Target, a DUF1508 domain-containing protein from Methylobacterium: MSENSSTPYTIEISPITKPAGQYQWAIRRNGKLIERSDRPHPTEAKAEASALAAVERSMHSATSGRW

Starting binder, a 126-residue nanobody: EVQLVESGGGLVQPGGSLRLSCAASGRTSSLLVMAWYRQAPGKGRELVAGIWVSGRTDYADSVKGRFTISRDNAKNTLYLQMNSLRPEDTAVYYCAAQSVRVFSPLSFPHEAYDYWGQGTLVTVSS

Structure prediction before any mutation:
């Protein structure tokens, strides 16, 4: 049975206006803010890739033994 | 959605080698980790190896030194190189992937899912 349960993390990507045309991200775990991007990103795809790396780092700094 | 299709299974003699492939298609940009699992007859499914978005890898103790997981990002394909195969490696091998929920202005929200392939049978026998 496939279900929406793979990880408690969510990535939010949003545009910024200074500078315009760039993107920022935030990651949350169980709704709680964990980290925001430290620099603007030129595309949504690059912001997403950066956020995924941040999720991985957050999971590895936790003491959980799952993936 | 992400679709995973395994190939490369077959019959091989002890000490032999096989290379499994898993072609991923669909929205693969949100995948956090991909992995191989296996399930022997009458047993539970167990993790064999995983590879994270950073390239970090993890292996079950039973396969360390014999199996190598890798990924070709240009082809969206996950591999498992299996060397020095033993009869106890006989199982159906499954490709799996885990995504992260993403909200962005250019696409519909992407839900987080565990994705599984159909499995490919590996038999190690004389």
């Amino acid at each position: 049975m496939s279900e929406n349960s793979s990880t408690p993390y969510t990535i939010e990507i949003s545009p910024i206006t200074k500078p315009a045309g760039q993107y920022q991200w935030a990651i949350r775990r169980n709704g709680k803010l964990i980290e925001r991007s430290d620099r603007p990103h030129p595309t949504e795809a690059k912001a997403e890739a950066s956020a995924l790396a941040a999720v991985e780092r957050s999971m590895h700094s936790a003491t959980s033994g799952r993936w | 959605e992400v679709q995973l299709v395994e190939s490369g299974g077959g019959l091989v003699q002890p000490g032999g080698s096989l290379r499994l492939s898993c072609a991923a298609s669909g929205r693969t940009s949100s995948l956090l980790v991909m992995a191989w699992y296996r399930q022997a007859p009458g047993k539970g499914r167990e993790l064999v190896a995983g590879i994270w978005v950073s390239g970090r890898t993890d292996y079950a103790d039973s396969v360390k030194g014999r199996f190598t997981i890798s990924r070709d990002n240009a082809k969206n394909t996950l591999y498992l190189q299996m060397n020095s195969l033993r009869p106890e490696d006989t199982a159906v091998y499954y490709c799996a992937a885990q995504s992260v929920r993403v909200f962005s202005p250019l696409s519909f929200p992407h839900e987080a899912y565990d994705y599984w392939g159909q499995g490919t049978l590996v038999t190690v026998s004389s």

The site centred on a target strand, Tyr9 to Ile13, and a helix bearing Leu52, Val55, Glu56, Met59 and His60. Of the nanobody's three binding loops, CDR3 paired with the strand through backbone hydrogen bonds, while CDR1 and CDR2 covered the helix. The target's N-terminal segment and last residue, Trp67, also touched the binder.

Residues are numbered sequentially along each chain, without an antibody numbering scheme. Every structure, and every gain, loss or lack of change, was computed rather than measured. Each round was compared with the reference, the best design up to that point.

## Round 1: L32Y

L32Y lowered predicted affinity. Leu32, in CDR1, had rested against Val55, Glu56 and Met59 of the target helix, and the variant could not be placed reliably. The larger ring probably fitted this mostly nonpolar patch less well.

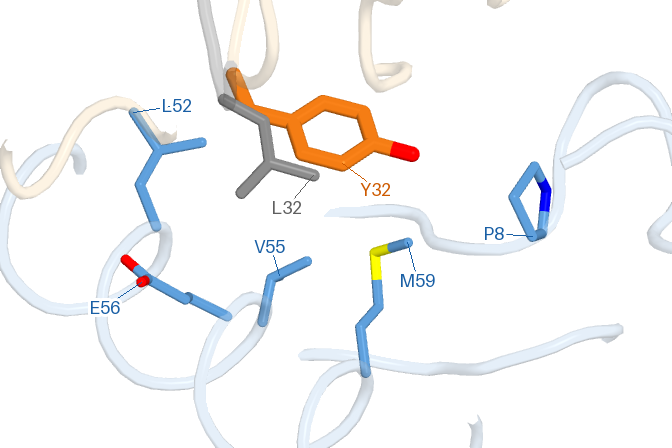
L32Y near target Val55, Glu56 and Met59, with the old side chain gray, the new one orange and target residues blue. Dashes in these pictures mark polar contacts in a single prediction; a bond that most other predictions lack is treated as absent in the text.

## Round 2: R56K + S104Y

With R56K + S104Y, predicted affinity was much lower. Binder Arg56 had packed against and hydrogen-bonded to target His60, while Ser104 in CDR3 grazed target Ile13 and Glu44. No dependable complex emerged. Lysine may have failed to replace arginine's flat guanidinium group, or tyrosine may have lacked room.

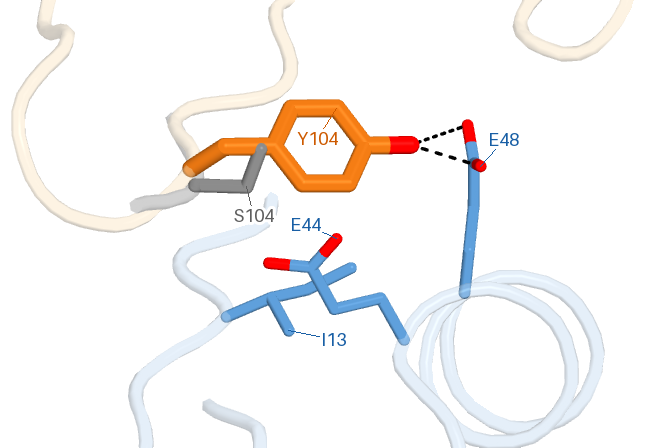
S104Y beside target Ile13, Glu44 and Glu48.

## Round 3: V102P

V102P gave a much lower predicted affinity. Binder Val102 had contacted target Ile11 from the middle of the paired CDR3 segment, and the variant's position was uncertain. Proline restricts the backbone and lacks an amide hydrogen, so it plausibly distorted the pairing.

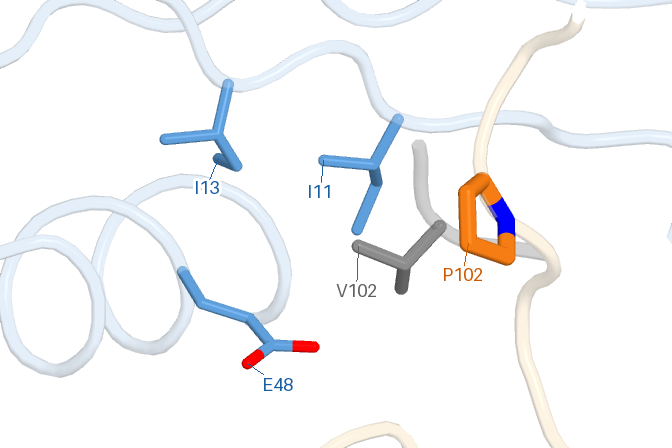
V102P with target Ile11, Ile13 and Glu48.

## Round 4: Y113R

Y113R gave a higher predicted affinity and entered the reference. Tyr113 in CDR3 had leaned on target Glu3 and Asn4, whereas arginine found no lasting partner. Elsewhere, binder Asp58, Gln98 and Leu106 gained contacts with target Trp67, Met1 and Tyr23, respectively, and binder Tyr37 left Trp67. A positive charge might suit the vicinity of Glu3, but no salt bridge supported that explanation.

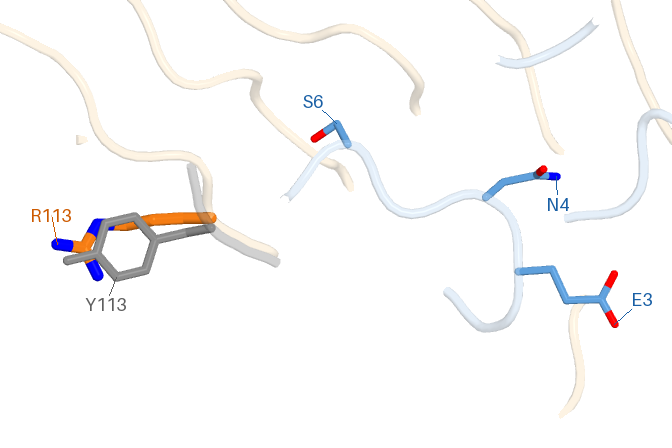
Y113R near target Glu3, Asn4 and Ser6.

## Round 5: W52Y + A96L

W52Y + A96L left predicted affinity about the same, and the reference stood. Trp52 in CDR2 had touched target Asn4, Glu56, Met59 and Trp67; tyrosine met Glu56 and His60. Binder Ala96 had brushed target Met1, and leucine made no persistent contact. A smaller aromatic ring seemed tolerable at binder position 52, though it was not tested alone.

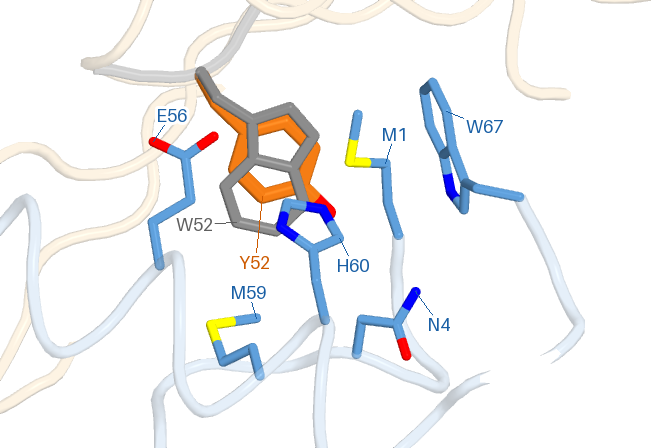
W52Y among target Glu56, Met59, His60 and Trp67.

## Round 6: P105Y + P109V

Predicted affinity was higher with P105Y + P109V, and both CDR3 mutations were carried forward. Binder Pro105 had only skimmed target Ile13. Tyrosine formed a backbone hydrogen bond with it and lay against target Ser14 and Pro15, although binder Leu106 lost target Tyr23.

Replacing proline frees an amide hydrogen, which probably extended the strand pairing. Binder position 109 had no stable contact before or after, but an effect on loop shape could not be excluded.

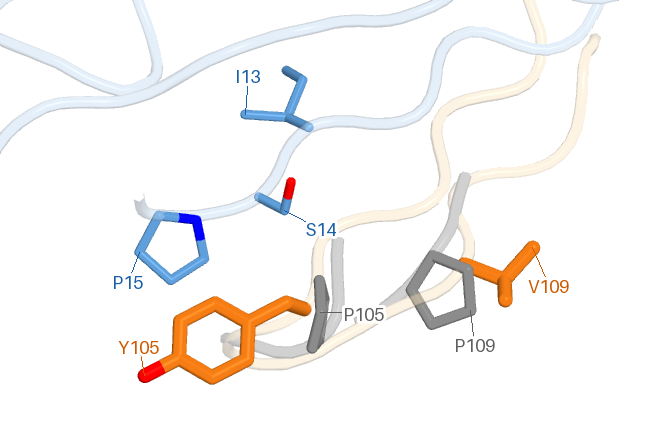
P105Y + P109V with target Ile13, Ser14 and Pro15.

## Round 7: W52S

W52S lowered predicted affinity. The binder's new serine hydrogen-bonded to target Glu56 and still touched Trp67, but lacked tryptophan's contact with Met59. Binder Gln98 and Ser99 also lost hydrogen bonds to target Ser6. The added polar bond apparently could not replace a broad aromatic surface.

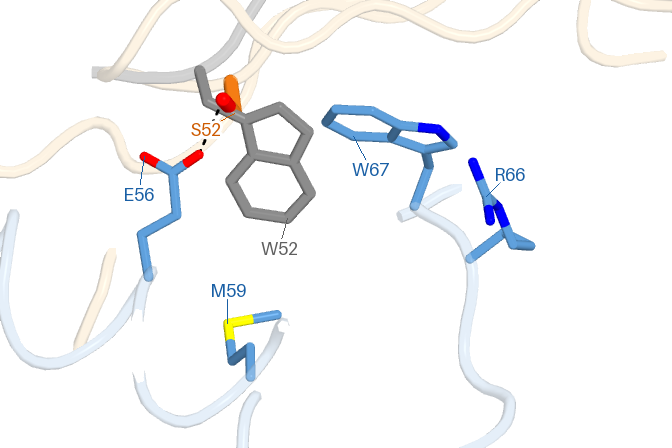
W52S beside target Glu56, Met59, Arg66 and Trp67.

## Round 8: L32K + R101I

For L32K + R101I, predicted affinity was far lower. No convincing arrangement was found. Lysine put a charge where binder Leu32 had met target Leu52, Val55, Glu56 and Met59. Binder Arg101 had paired with target Ile11 and hydrogen-bonded to Thr10, and isoleucine's side chain cannot form such a bond. Either mutation could have been responsible.

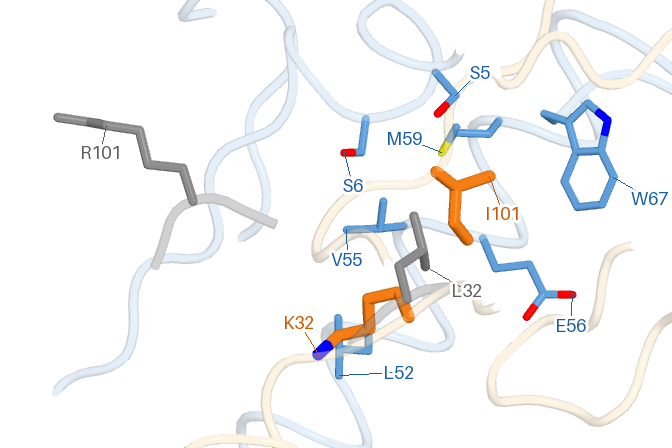
L32K + R101I laid onto the reference pose, near target Leu52, Val55, Glu56 and Met59.

## Round 9: L32N + G50A

L32N + G50A made predicted affinity much lower. Asparagine only grazed target Leu52, Val55 and Met59, where leucine had packed, and binder Val53 lost its helix contacts. Alanine lacked the faint contact of binder Gly50 with target Trp67. Reduced nonpolar packing was a likely cause, though the mutations were not separated.

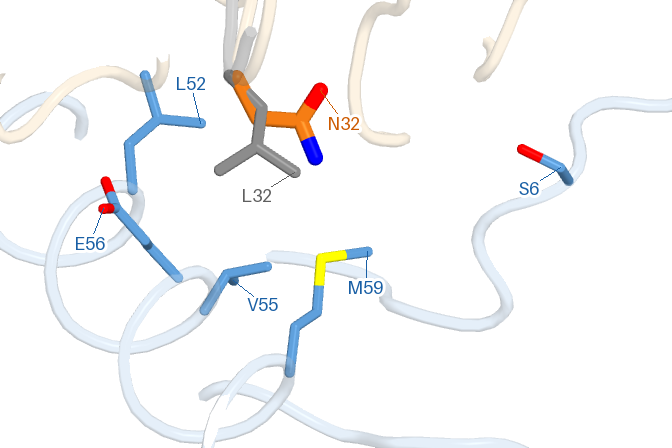
L32N facing target Leu52, Val55, Glu56 and Met59.

## Round 10: G50V + W52V

Predicted affinity was far lower after G50V + W52V. Binder Trp52 had covered target Glu56, Met59 and Trp67, with Gly50 just reaching Trp67. The variant had no trustworthy placement. Losing the ring, crowding the glycine site, or both may have disrupted CDR2.

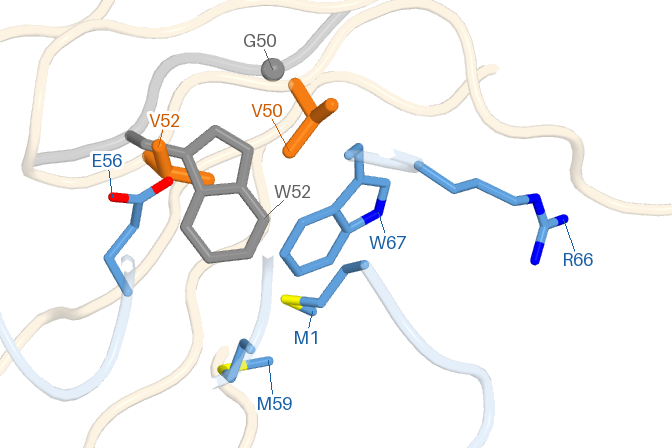
G50V + W52V near target Glu56, Met59 and Trp67.

## Round 11: L32W

L32W resulted in much lower predicted affinity. Leucine's fit against target Leu52, Val55, Glu56 and Met59 gave way to an ill-defined complex. Together with L32Y, this suggested that the patch offered too little room for a large ring.

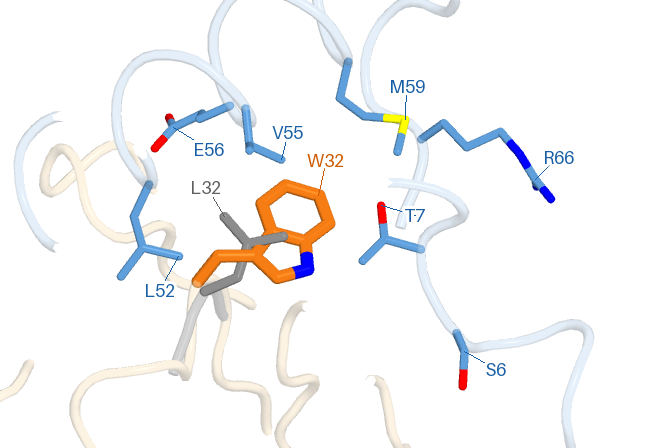
L32W against target Leu52, Val55, Glu56 and Met59.

## Round 12: F103E

With F103E, predicted affinity was higher, and the variant became the reference. This CDR3 residue kept its backbone hydrogen bonds to target Ile11 and Ile13, while its packing shifted from target Glu12 to Thr10. However, its negative charge lay close to that of Glu12, and binder Arg56 lost its hydrogen bond to target His60. The contacts did not explain the gain.

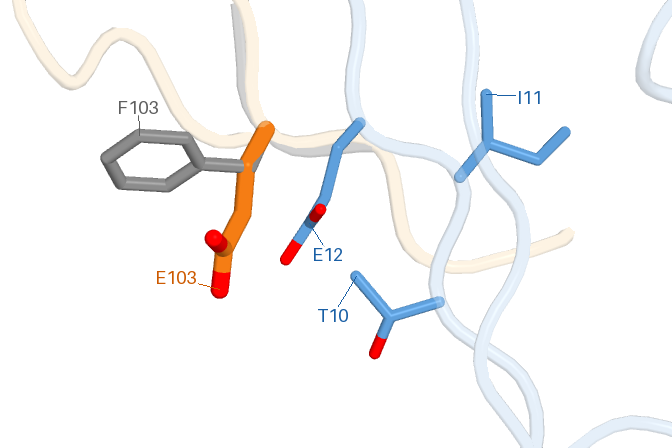
F103E alongside target Thr10, Ile11 and Glu12.

## Round 13: W52R

W52R sharply lowered predicted affinity. Arginine formed a salt bridge with target Glu56 and touched Trp67, but gave up tryptophan's contacts with Met59 and His60. Binder Ser54 lost its backbone bond to Glu56, and binder Gln98 its bonds to target Ser6, although binder Arg56 regained its bond to His60. Charge pairing seemed a poor substitute for aromatic packing here.

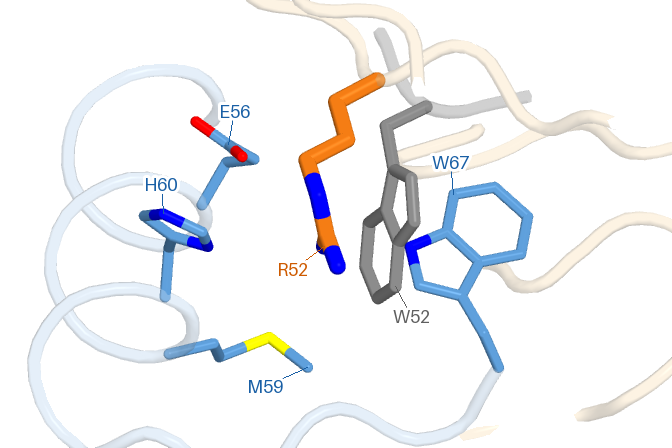
W52R with target Glu56, Met59, His60 and Trp67.

## Round 14: F108G

Predicted affinity was essentially unchanged by F108G, which was not retained. Neither residue at this CDR3 position made lasting contact with the target, which may explain the tolerance. Binder Tyr105 and Leu106 gained backbone hydrogen bonds to target Glu44 without evident benefit.

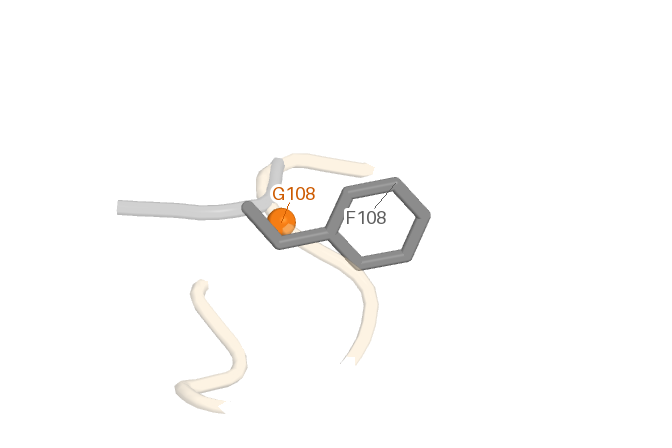
F108G, with no target residue near enough to be drawn.

## Round 15: L32F

L32F gave a lower predicted affinity. Phenylalanine kept target Met59 and reached Thr7, but lost Leu52, Val55 and Glu56. Binder Val53 gained a backbone bond to target Glu56 while leaving Leu52, and binder Gln98 lost its bonds to target Ser6. Because both side chains are hydrophobic, shape probably made the difference.

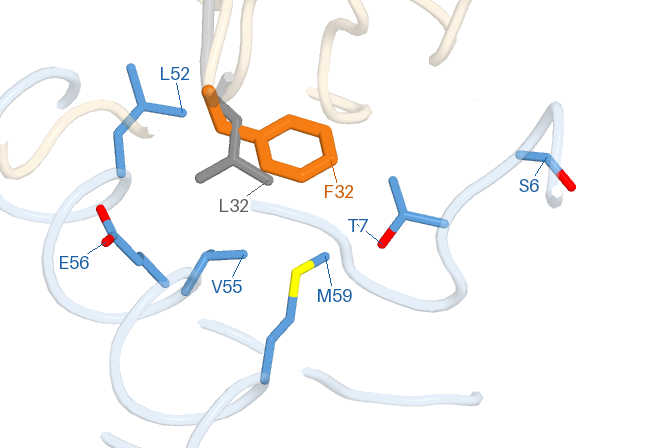
L32F near target Thr7, Leu52, Val55, Glu56 and Met59.

## Round 16: L31G + D114Y

L31G + D114Y left predicted affinity far lower. Binder Leu31 had only brushed target Leu52, and binder Asp114 had no regular target partner. The variant could not be positioned with confidence, so contacts offered little explanation; altered loop conformations were one possibility.

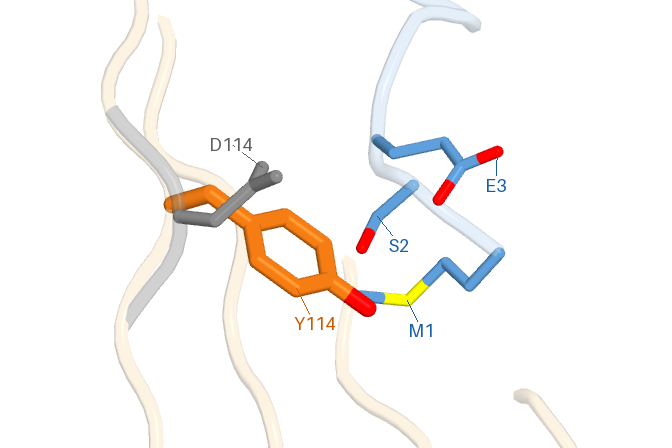
D114Y laid onto the reference pose, near target Met1, Ser2 and Glu3.

## Round 17: S54D + A97L

With S54D + A97L, predicted affinity was much lower. Ser54 in CDR2 had hydrogen-bonded to target Glu56 through both backbone and side chain, while binder Ala97 lightly touched target Met1. No reliable complex was obtained. Aspartate may have repelled Glu56, though the bulkier leucine could also have contributed.

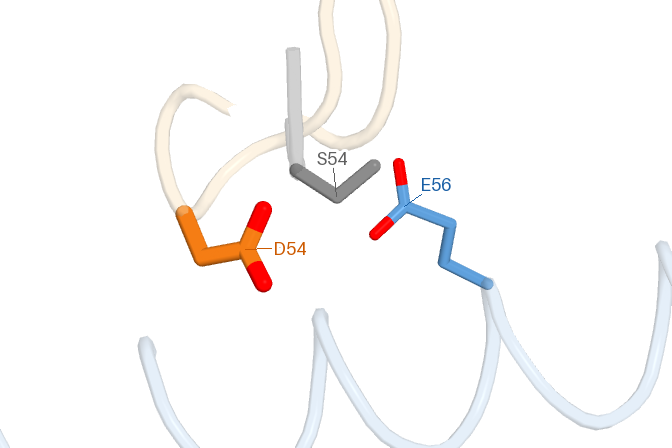
S54D beside target Glu56.

## The resulting design

The best design came from round 12 and carried F103E + P105Y + P109V + Y113R. Its predicted affinity was much higher than the starting nanobody's, and its interface was modelled with confidence.

Final sequence: EVQLVESGGGLVQPGGSLRLSCAASGRTSSLLVMAWYRQAPGKGRELVAGIWVSGRTDYADSVKGRFTISRDNAKNTLYLQMNSLRPEDTAVYYCAAQSVRVESYLSFVHEARDYWGQGTLVTVSS

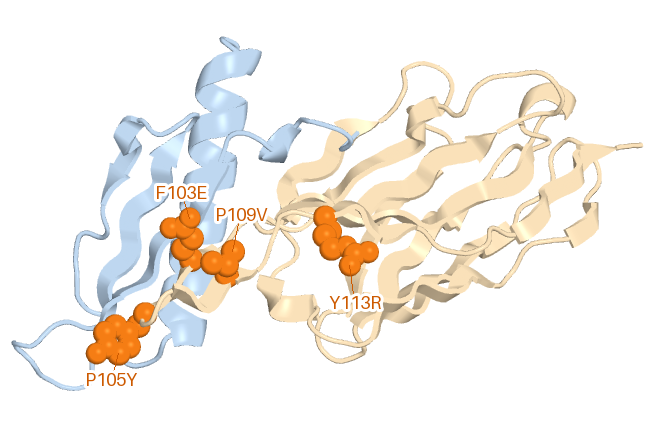
The whole final complex, with the target pale blue, the binder pale orange and side chains that differ from the start as orange spheres.

Against the target helix, the predictions favored leucine at binder position 32 and an aromatic ring at 52, supported by nonpolar Val53 and by Ser54 bonding to target Glu56. Along the target strand, they favored backbone pairing through binder positions 101, 103 and 105, with Val100 and Val102 covering target Ile11. Glutamate was preferred to phenylalanine at 103, and arginine to tyrosine at 113, for unclear reasons, while Tyr105 was favored together with Val109. At the edges, binder Gln98 and Ser99 bonded to target Ser6, and binder Arg27 paired with target Glu48.

The predictions argued against aromatic rings at binder position 32, serine or arginine at 52, and proline within the paired segment. Polar residues at 32 and a negative charge at 54 also looked unfavorable, although that evidence came from combined mutations.